Researcher: Which surface does this minibinder cover? The target is a DUF4430 domain-containing protein from the TACK group.

Target: MTCFLGGALDMKLFGRGFKIPIYVNFGRGRIELREVKVEGKCTVLDATLKAYKAEYFPSDEASGHRGAVVIAIEGVKADLTHSWVFYVHDEKLGGWIFPDKTCDKVELHKGNVVCWRYYNHRVEGFPPKNPPLWRGCMRFGLDR

Starting binder: SDELKKVIKEVAEVYKNGEVPSDELMDRAKKAIKENSKEEVLEVLSEGDDKAYQIIDAFVFVVKNENQ

The two are predicted to dock like this:
């Protein structure tokens, strides 16, 4: 059986799709949630681009750039005080993880949730010290 | 340039230590980024492998596009 959903030629897998909830925390109480269906191998960047309008500084192997860096989501742009960072929730790893790789190099698995956070690095520093989401805005009990 | 390499390394080290770079240090970084070609800046950034460089990459992009 070939792939029903138009995947790659060697994607003969039936029923392998799964949904990834992707939160975007724009700050100041503005949080959006969209789900995307992903099939096969899918990175955080891949899923994000399916769910949201995002701009990123692409990986350029010729220049030795470390990977994709997201600079805008839904028109909200990084600036001299704010940056976009992401987290992946994984129950096996104990909750929210701040990955050590760029979004184009972090693979998603069934049950994962993604949260992008627009944060003020001039106040909070790096790594981010605040949680990606507040308890009252979480749909799936992701406050840990 | 030597100043570009020095200042980017200093910013990365501050972030690596969990601190916030001073306004003076960030002004030095902004000046150095503006005074060097995009190619030179990208080369300096490519030598870093620390997670803190993700923040610096975004900062560099913003600085280079202020007056494009």
């Amino acid at each position: 059986m070939t792939c029903f959903l138009g995947g790659a030629l060697d994607m003969k897998l039936f029923g392998r799709g799964f949904k990834i909830p992707i939160y975007v925390n724009f700050g100041r109480g503005r949080i959006e949630l969209r789900e995307v269906k992903v099939e096969g191998k899918c990175t955080v960047l891949d899923a994000t681009l399916k769910a949201y309008k995002a701009e990123y500084f692409p990986s350029d192997e010729a220049s030795g750039h470390r990977g994709a860096v997201v600079i805008a989501i839904e028109g909200v742009k990084a600036d001299l005080t704010h940056s976009w960072v992401f987290y992946v929730h994984d129950e096996k790893l104990g909750g929210w993880i701040f990955p050590d790789k760029t979004c184009d190099k972090v693979e998603l698995h069934k049950g994962n949730v993604v949260c992008w956070r627009y944060y003020n690095h001039r106040v909070e520093g790096f790594p981010p010290k605040n949680p990606p989401l507040w308890r009252g805005c979480m749909r799936f009990g992701l406050d840990r | 340039s030597d100043e570009l390499k020095k200042v980017i390394k200093e910013v990365a080290e501050v972030y690596k230590n969990g601190e916030v770079p001073s306004d003076e240090l960030m002004d030095r970084a902004k000046k150095a980024i503006k005074e060097n070609s995009k190619e030179e800046v990208l080369e300096v950034l490519s030598e870093g492998d620390d997670k803190a460089y993700q923040i610096i990459d975004a900062f560099v992009f913003v600085v280079k596009n202020e007056n494009q």

Modeller: It covers several strands and their neighbouring loops, where aromatic and aliphatic side chains mix with arginines. The binder's fourth helix lies against target Phe57, Arg66, Leu80 and Tyr119, while its first two helices and their connecting loop meet the target loop from His121 to Phe126. All structures and binding effects here are computed predictions, not measurements.

Researcher: What happens with Gly18 to Leu and Lys51 to Asp, both in binder loops?

Modeller: The mutant is a poorer predicted binder than the parent sequence, our best design so far. Gly18 grazes target Phe126, and Lys51 rests against target Asp100 and Phe126. The mutant has no reliable placement, and either mutation could be responsible.

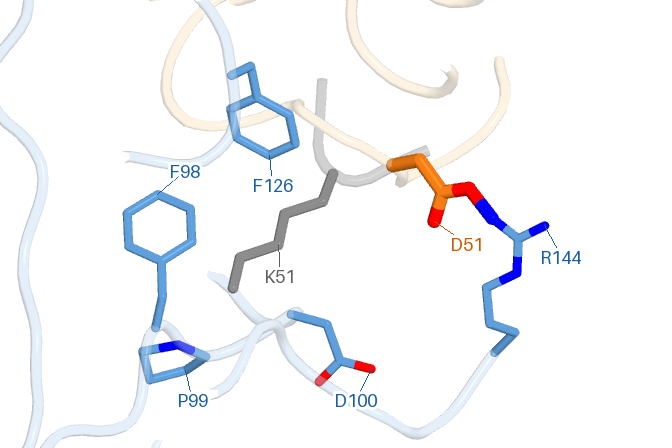
Lys51 to Asp near target Asp100 and Phe126, with the old side chain gray, the new one orange and target residues blue. Dashes in these pictures mark polar contacts in a single prediction; the discussion ignores those that don't recur across predictions.

Researcher: And Lys51 to Glu alone?

Modeller: The modelled interface deteriorates, and the binding position is again uncertain. An acid beside target Asp100 may be repelled, which would fit the aspartate mutant too.

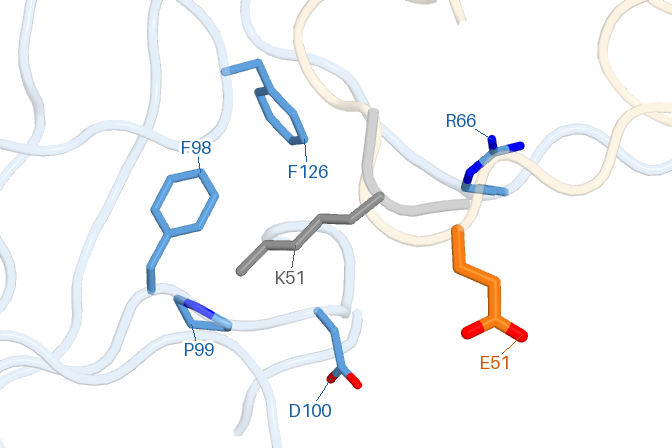
Lys51 to Glu near target Asp100 and Phe126.

Researcher: What about Gln54 to Asp with Val63 to Tyr, in the fourth helix?

Modeller: This is a poorer predicted binder. Gln54 only brushes target Arg66 and Lys101, as Val63 does target Leu80. Aspartate is less suited to a helix and tyrosine needs more room, but without a dependable pose the cause stays open.

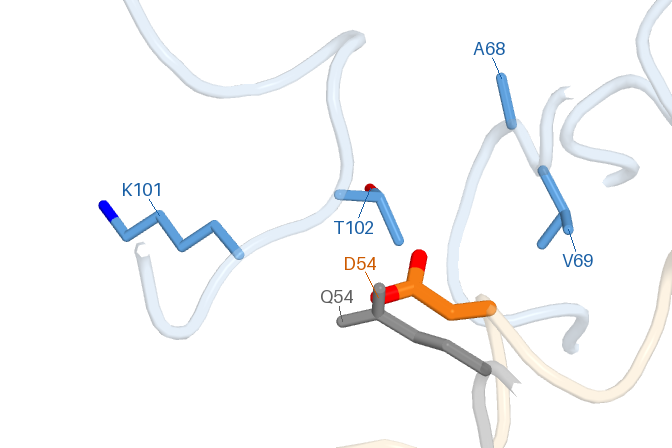
Gln54 to Asp, overlaid on the parent sequence's pose, near target Val69 and Lys101.

Researcher: Suppose we combine Tyr15 to Phe in the first helix, Lys51 to Pro and Ile55 to Leu in the fourth.

Modeller: The modelled interface deteriorates. In the parent sequence, Tyr15 hydrogen-bonds to target His121, and Ile55 sits against target Tyr119, His121 and Phe126. The mutations remove a hydroxyl, stiffen a loop and reshape a hydrophobic contact. No clear arrangement emerges to separate their effects.

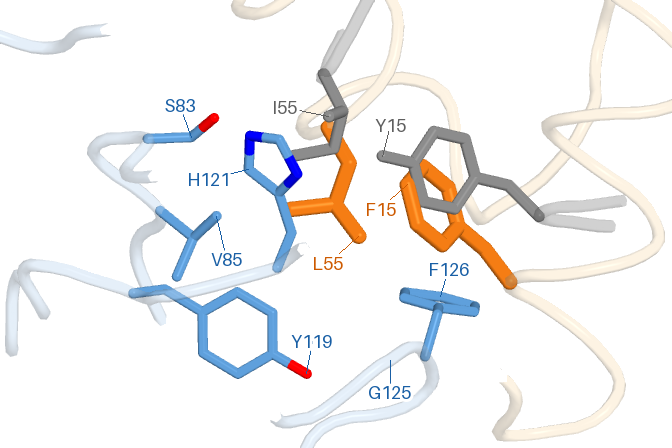
Ile55 to Leu and Tyr15 to Phe near target Tyr119, His121 and Phe126.

Researcher: How about Val20 to Glu, in the first loop, with Phe61 to Asp, in the fourth helix?

Modeller: They give a poorer predicted binder that docks ambiguously. Val20 leans on target Arg122, and Phe61 on target Phe57. Replacing these nonpolar contacts with charges plausibly costs packing, though neither mutation is isolated.

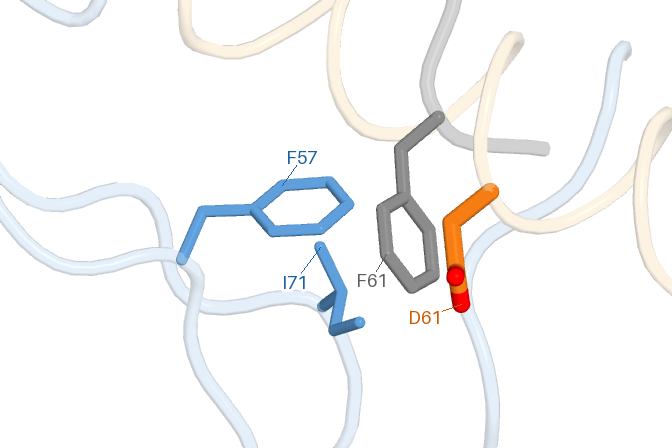
Phe61 to Asp near target Phe57 and Ile71.

Researcher: What follows from Met26 to Phe, in the second helix, and Ala58 to Ser, in the fourth?

Modeller: The modelled interface improves, and this mutant becomes the parent sequence. Phe26 keeps methionine's contact with target Arg122 and adds His121; a flat ring can suit both side chains. Ser58 settles against target Ser83, which alanine hardly reaches. Binder Tyr53 also gains contacts with target Asp100 and Lys101. Either mutation may provide the benefit.

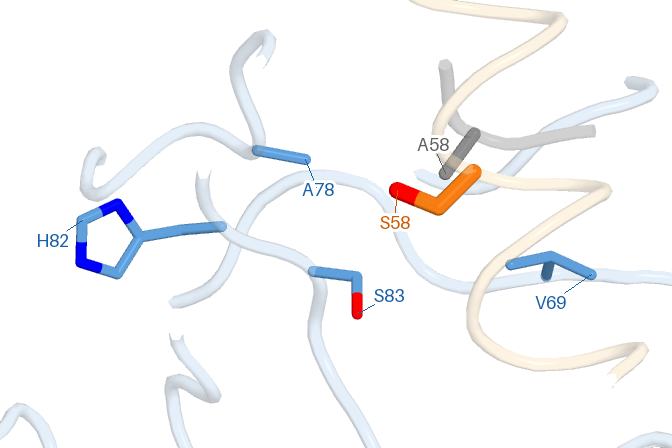
Ala58 to Ser near target Val69 and Ser83.

Researcher: Take Asp23 to Ala, in the second helix, with Gln54 to Tyr and Phe59 to Met, in the fourth.

Modeller: That is a much poorer predicted binder, with no trustworthy pose. Asp23's salt bridge to target Arg122 is impossible for alanine. Gln54, which now lies against target Val85, Phe86 and Phe98 and hydrogen-bonds to the Phe86 backbone, becomes bulkier. Position 59 loses the ring that meets target Leu80. Any of these could matter.

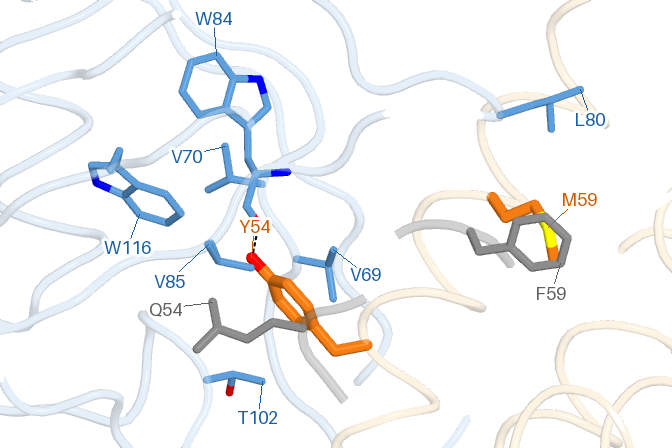
Gln54 to Tyr and Phe59 to Met near target Val69, Leu80 and Val85.

Researcher: And Asp57 to Ala, in the fourth helix?

Modeller: We get a better predicted binder and carry it forward. The salt bridge to target Arg66 disappears, while contact with target Val69 remains and binder Tyr53 moves from target Asp100 and Lys101 to Val69. Alanine favors helices and probably suits that nonpolar neighbour better. An exposed salt bridge may not repay the cost of displacing water.

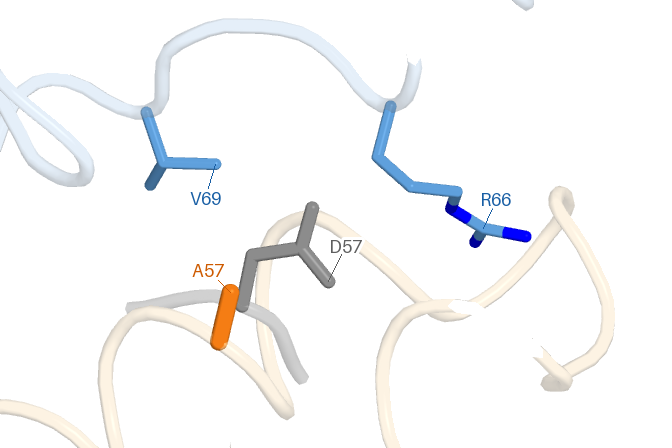
Asp57 to Ala near target Arg66 and Val69.

Researcher: What does Ser58 to Leu do?

Modeller: The modelled interface deteriorates. Serine now only skims the target, whereas leucine presses against its Ile71, Ala78 and Ser83. However, binder Tyr53 loses target Val69, and binder Ile55 loses target Tyr119. The larger side chain may nudge the helix away from those contacts.

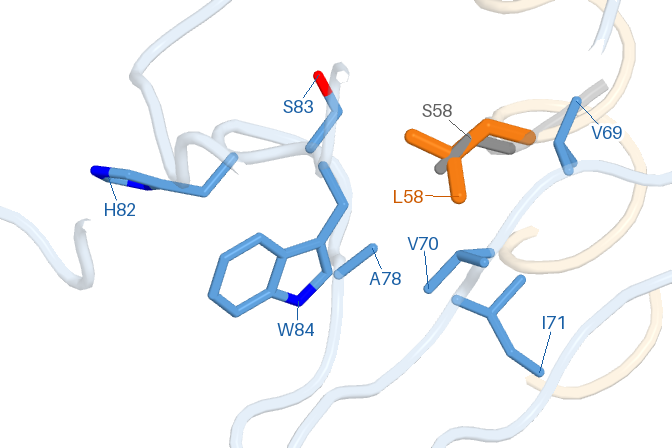
Ser58 to Leu near target Ile71, Ala78 and Ser83.

Researcher: Consider Tyr15 to Phe, Val20 to Ser and Ser58 to Pro together.

Modeller: The modelled interface deteriorates sharply. Phe15 cannot hydrogen-bond to target His121, and Ser20 trades contact with target Val123 for hydrogen bonds to the loop's backbone. Pro58 touches target Val69, but binder Ile55 loses target His121 and binder Ala57 loses Val69. Proline disrupts helices, making it a plausible but unproven cause.

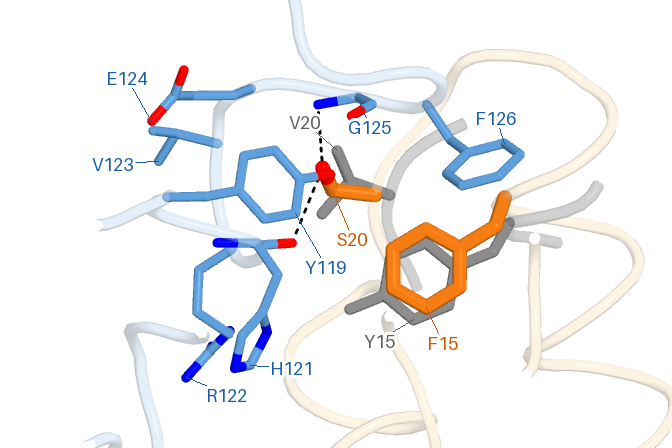
Val20 to Ser and Tyr15 to Phe near target His121, Arg122 and Phe126.

Researcher: What about Phe59 to Arg?

Modeller: On its own, it makes a far poorer predicted binder, which finds no convincing position. The ring against target Leu80 gives way to a flexible, charged side chain, suggesting that this spot needs hydrophobic packing.

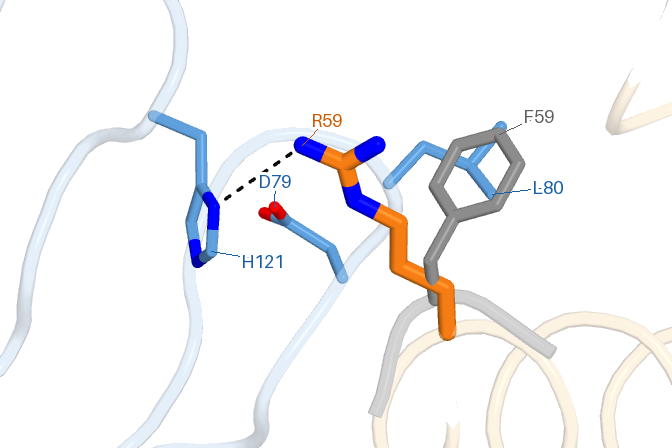
Phe59 to Arg near target Asp79 and Leu80.

Researcher: And Lys51 to Asn with Phe61 to Tyr?

Modeller: This mutant is a better predicted binder and replaces the parent sequence. Asn51, like the lysine by now, scarcely meets target Phe126. Tyr61 preserves the ring's contacts with target Phe57 and Ile71. Elsewhere, binder Pro21 gains a backbone hydrogen bond to target Arg122, and binder Leu42 reaches target Pro58. The mutated residues' own contacts don't explain the gain.

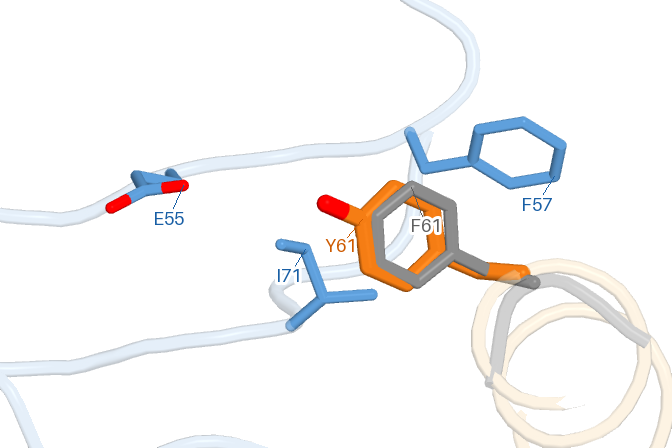
Phe61 to Tyr near target Phe57 and Ile71.

Researcher: How do Phe26 to Ile and Asn51 to Ala fare?

Modeller: The modelled interface deteriorates. Ile26 loses target His121 and hardly reaches Arg122, while position 51 stays marginal. Losing the broad ring is the likelier explanation, although the alanine may contribute.

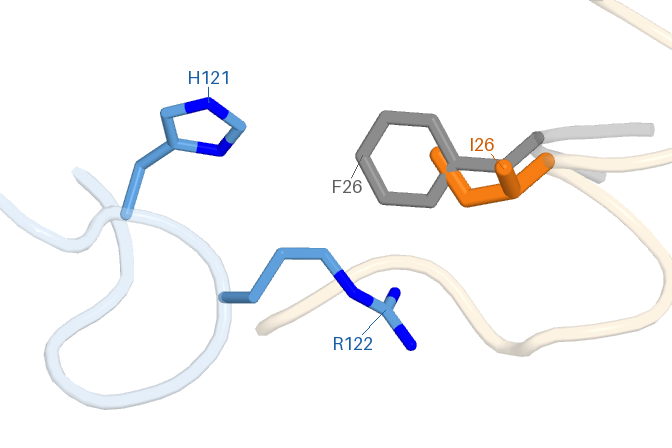
Phe26 to Ile near target His121 and Arg122.

Researcher: What of Ala52 to Ile, early in the fourth helix?

Modeller: It yields a poorer predicted binder. Isoleucine turns a glancing contact with target Phe126 into a firmer one, but binder Leu42 loses target Pro58 and binder Gln54 loses target Val69 as other contacts shift. The added bulk may alter how the helix sits.

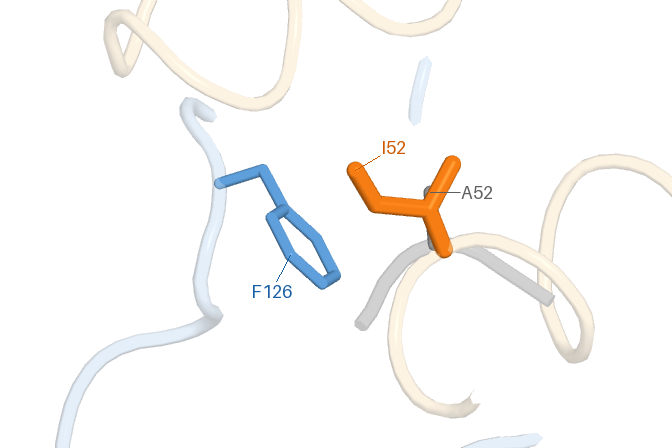
Ala52 to Ile beside target Phe126.

Researcher: Now Tyr15 to Phe and Asn17 to Lys, in the first helix, with Ile55 to Val?

Modeller: Here the modelled interface improves, and we keep these mutations. Phe15 replaces the hydrogen bond to target His121 with packing and retains Phe126. Val55 keeps target Tyr119, His121 and Phe126 and adds Ser83, perhaps because a smaller side chain seats closer. Position 17 has no consistent target contact before or after. No mutation gets sole credit, but Phe15, also present in earlier poorer mutants, is tolerated in this combination.

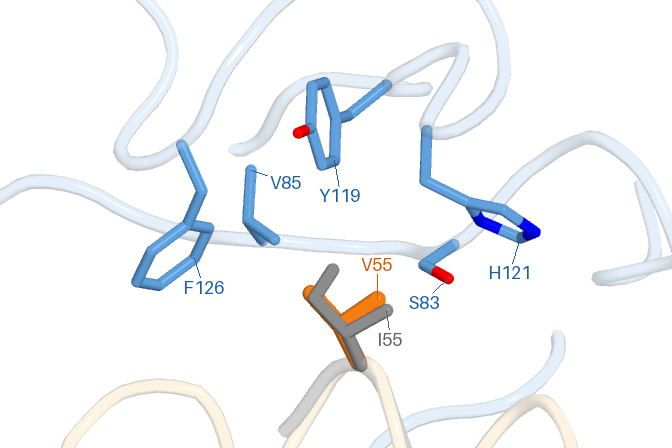
Ile55 to Val near target Ser83, Tyr119, His121 and Phe126.

Researcher: And Glu19 to Lys, in the first loop?

Modeller: The modelled interface is essentially unchanged, so the parent sequence stays. Both side chains only brush target Gly125 and Phe126, which may be why reversing the charge matters little. Binder Asp50 gains a salt bridge to target Arg66 without a net benefit.

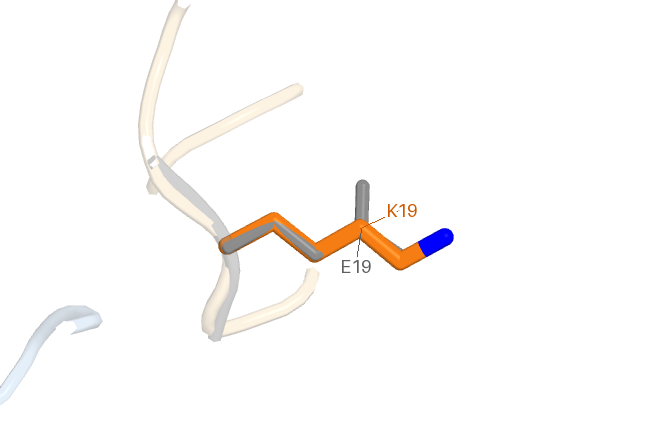
Glu19 to Lys, with no target residue close enough to be drawn.

Researcher: Which design comes out best overall?

Modeller: The one carrying Phe15, Lys17, Phe26, Asn51, Val55, Ala57, Ser58 and Tyr61. It is a far better predicted binder than the starting design, with a confidently modelled interface.

Final binder: SDELKKVIKEVAEVFKKGEVPSDELFDRAKKAIKENSKEEVLEVLSEGDDNAYQVIASFVYVVKNENQ

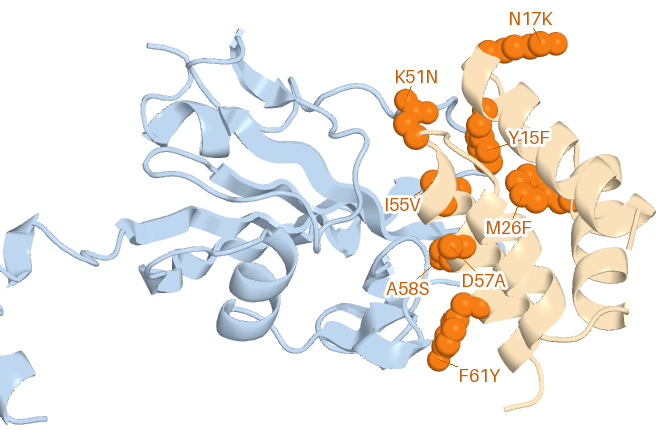
The whole final complex, with the target pale blue, the binder pale orange and side chains that differ from the start as orange spheres.

Researcher: So what does this target want from a binder?

Modeller: The predictions favor aromatic and compact nonpolar side chains at the main contacts. Binder Phe15, Val20, Phe26 and Val55 cover the target loop from His121 to Phe126, with binder Asp23 pairing with target Arg122. Binder Phe59 and Val62 cover target Leu80, and a ring at binder position 61 meets target Phe57 and Ile71. Binder Tyr53 and Gln54 lie against target Val69, while target Arg66 is held by hydrogen bonds from the binder's backbone.

They also favor small residues at binder positions 52, 57 and 58, where extra bulk at 52 or 58 adds local contacts but gives a poorer predicted binder. They argue against an acid at 51 or 57, arginine at 59 and, more tentatively, a charge at 61 or proline within the fourth helix.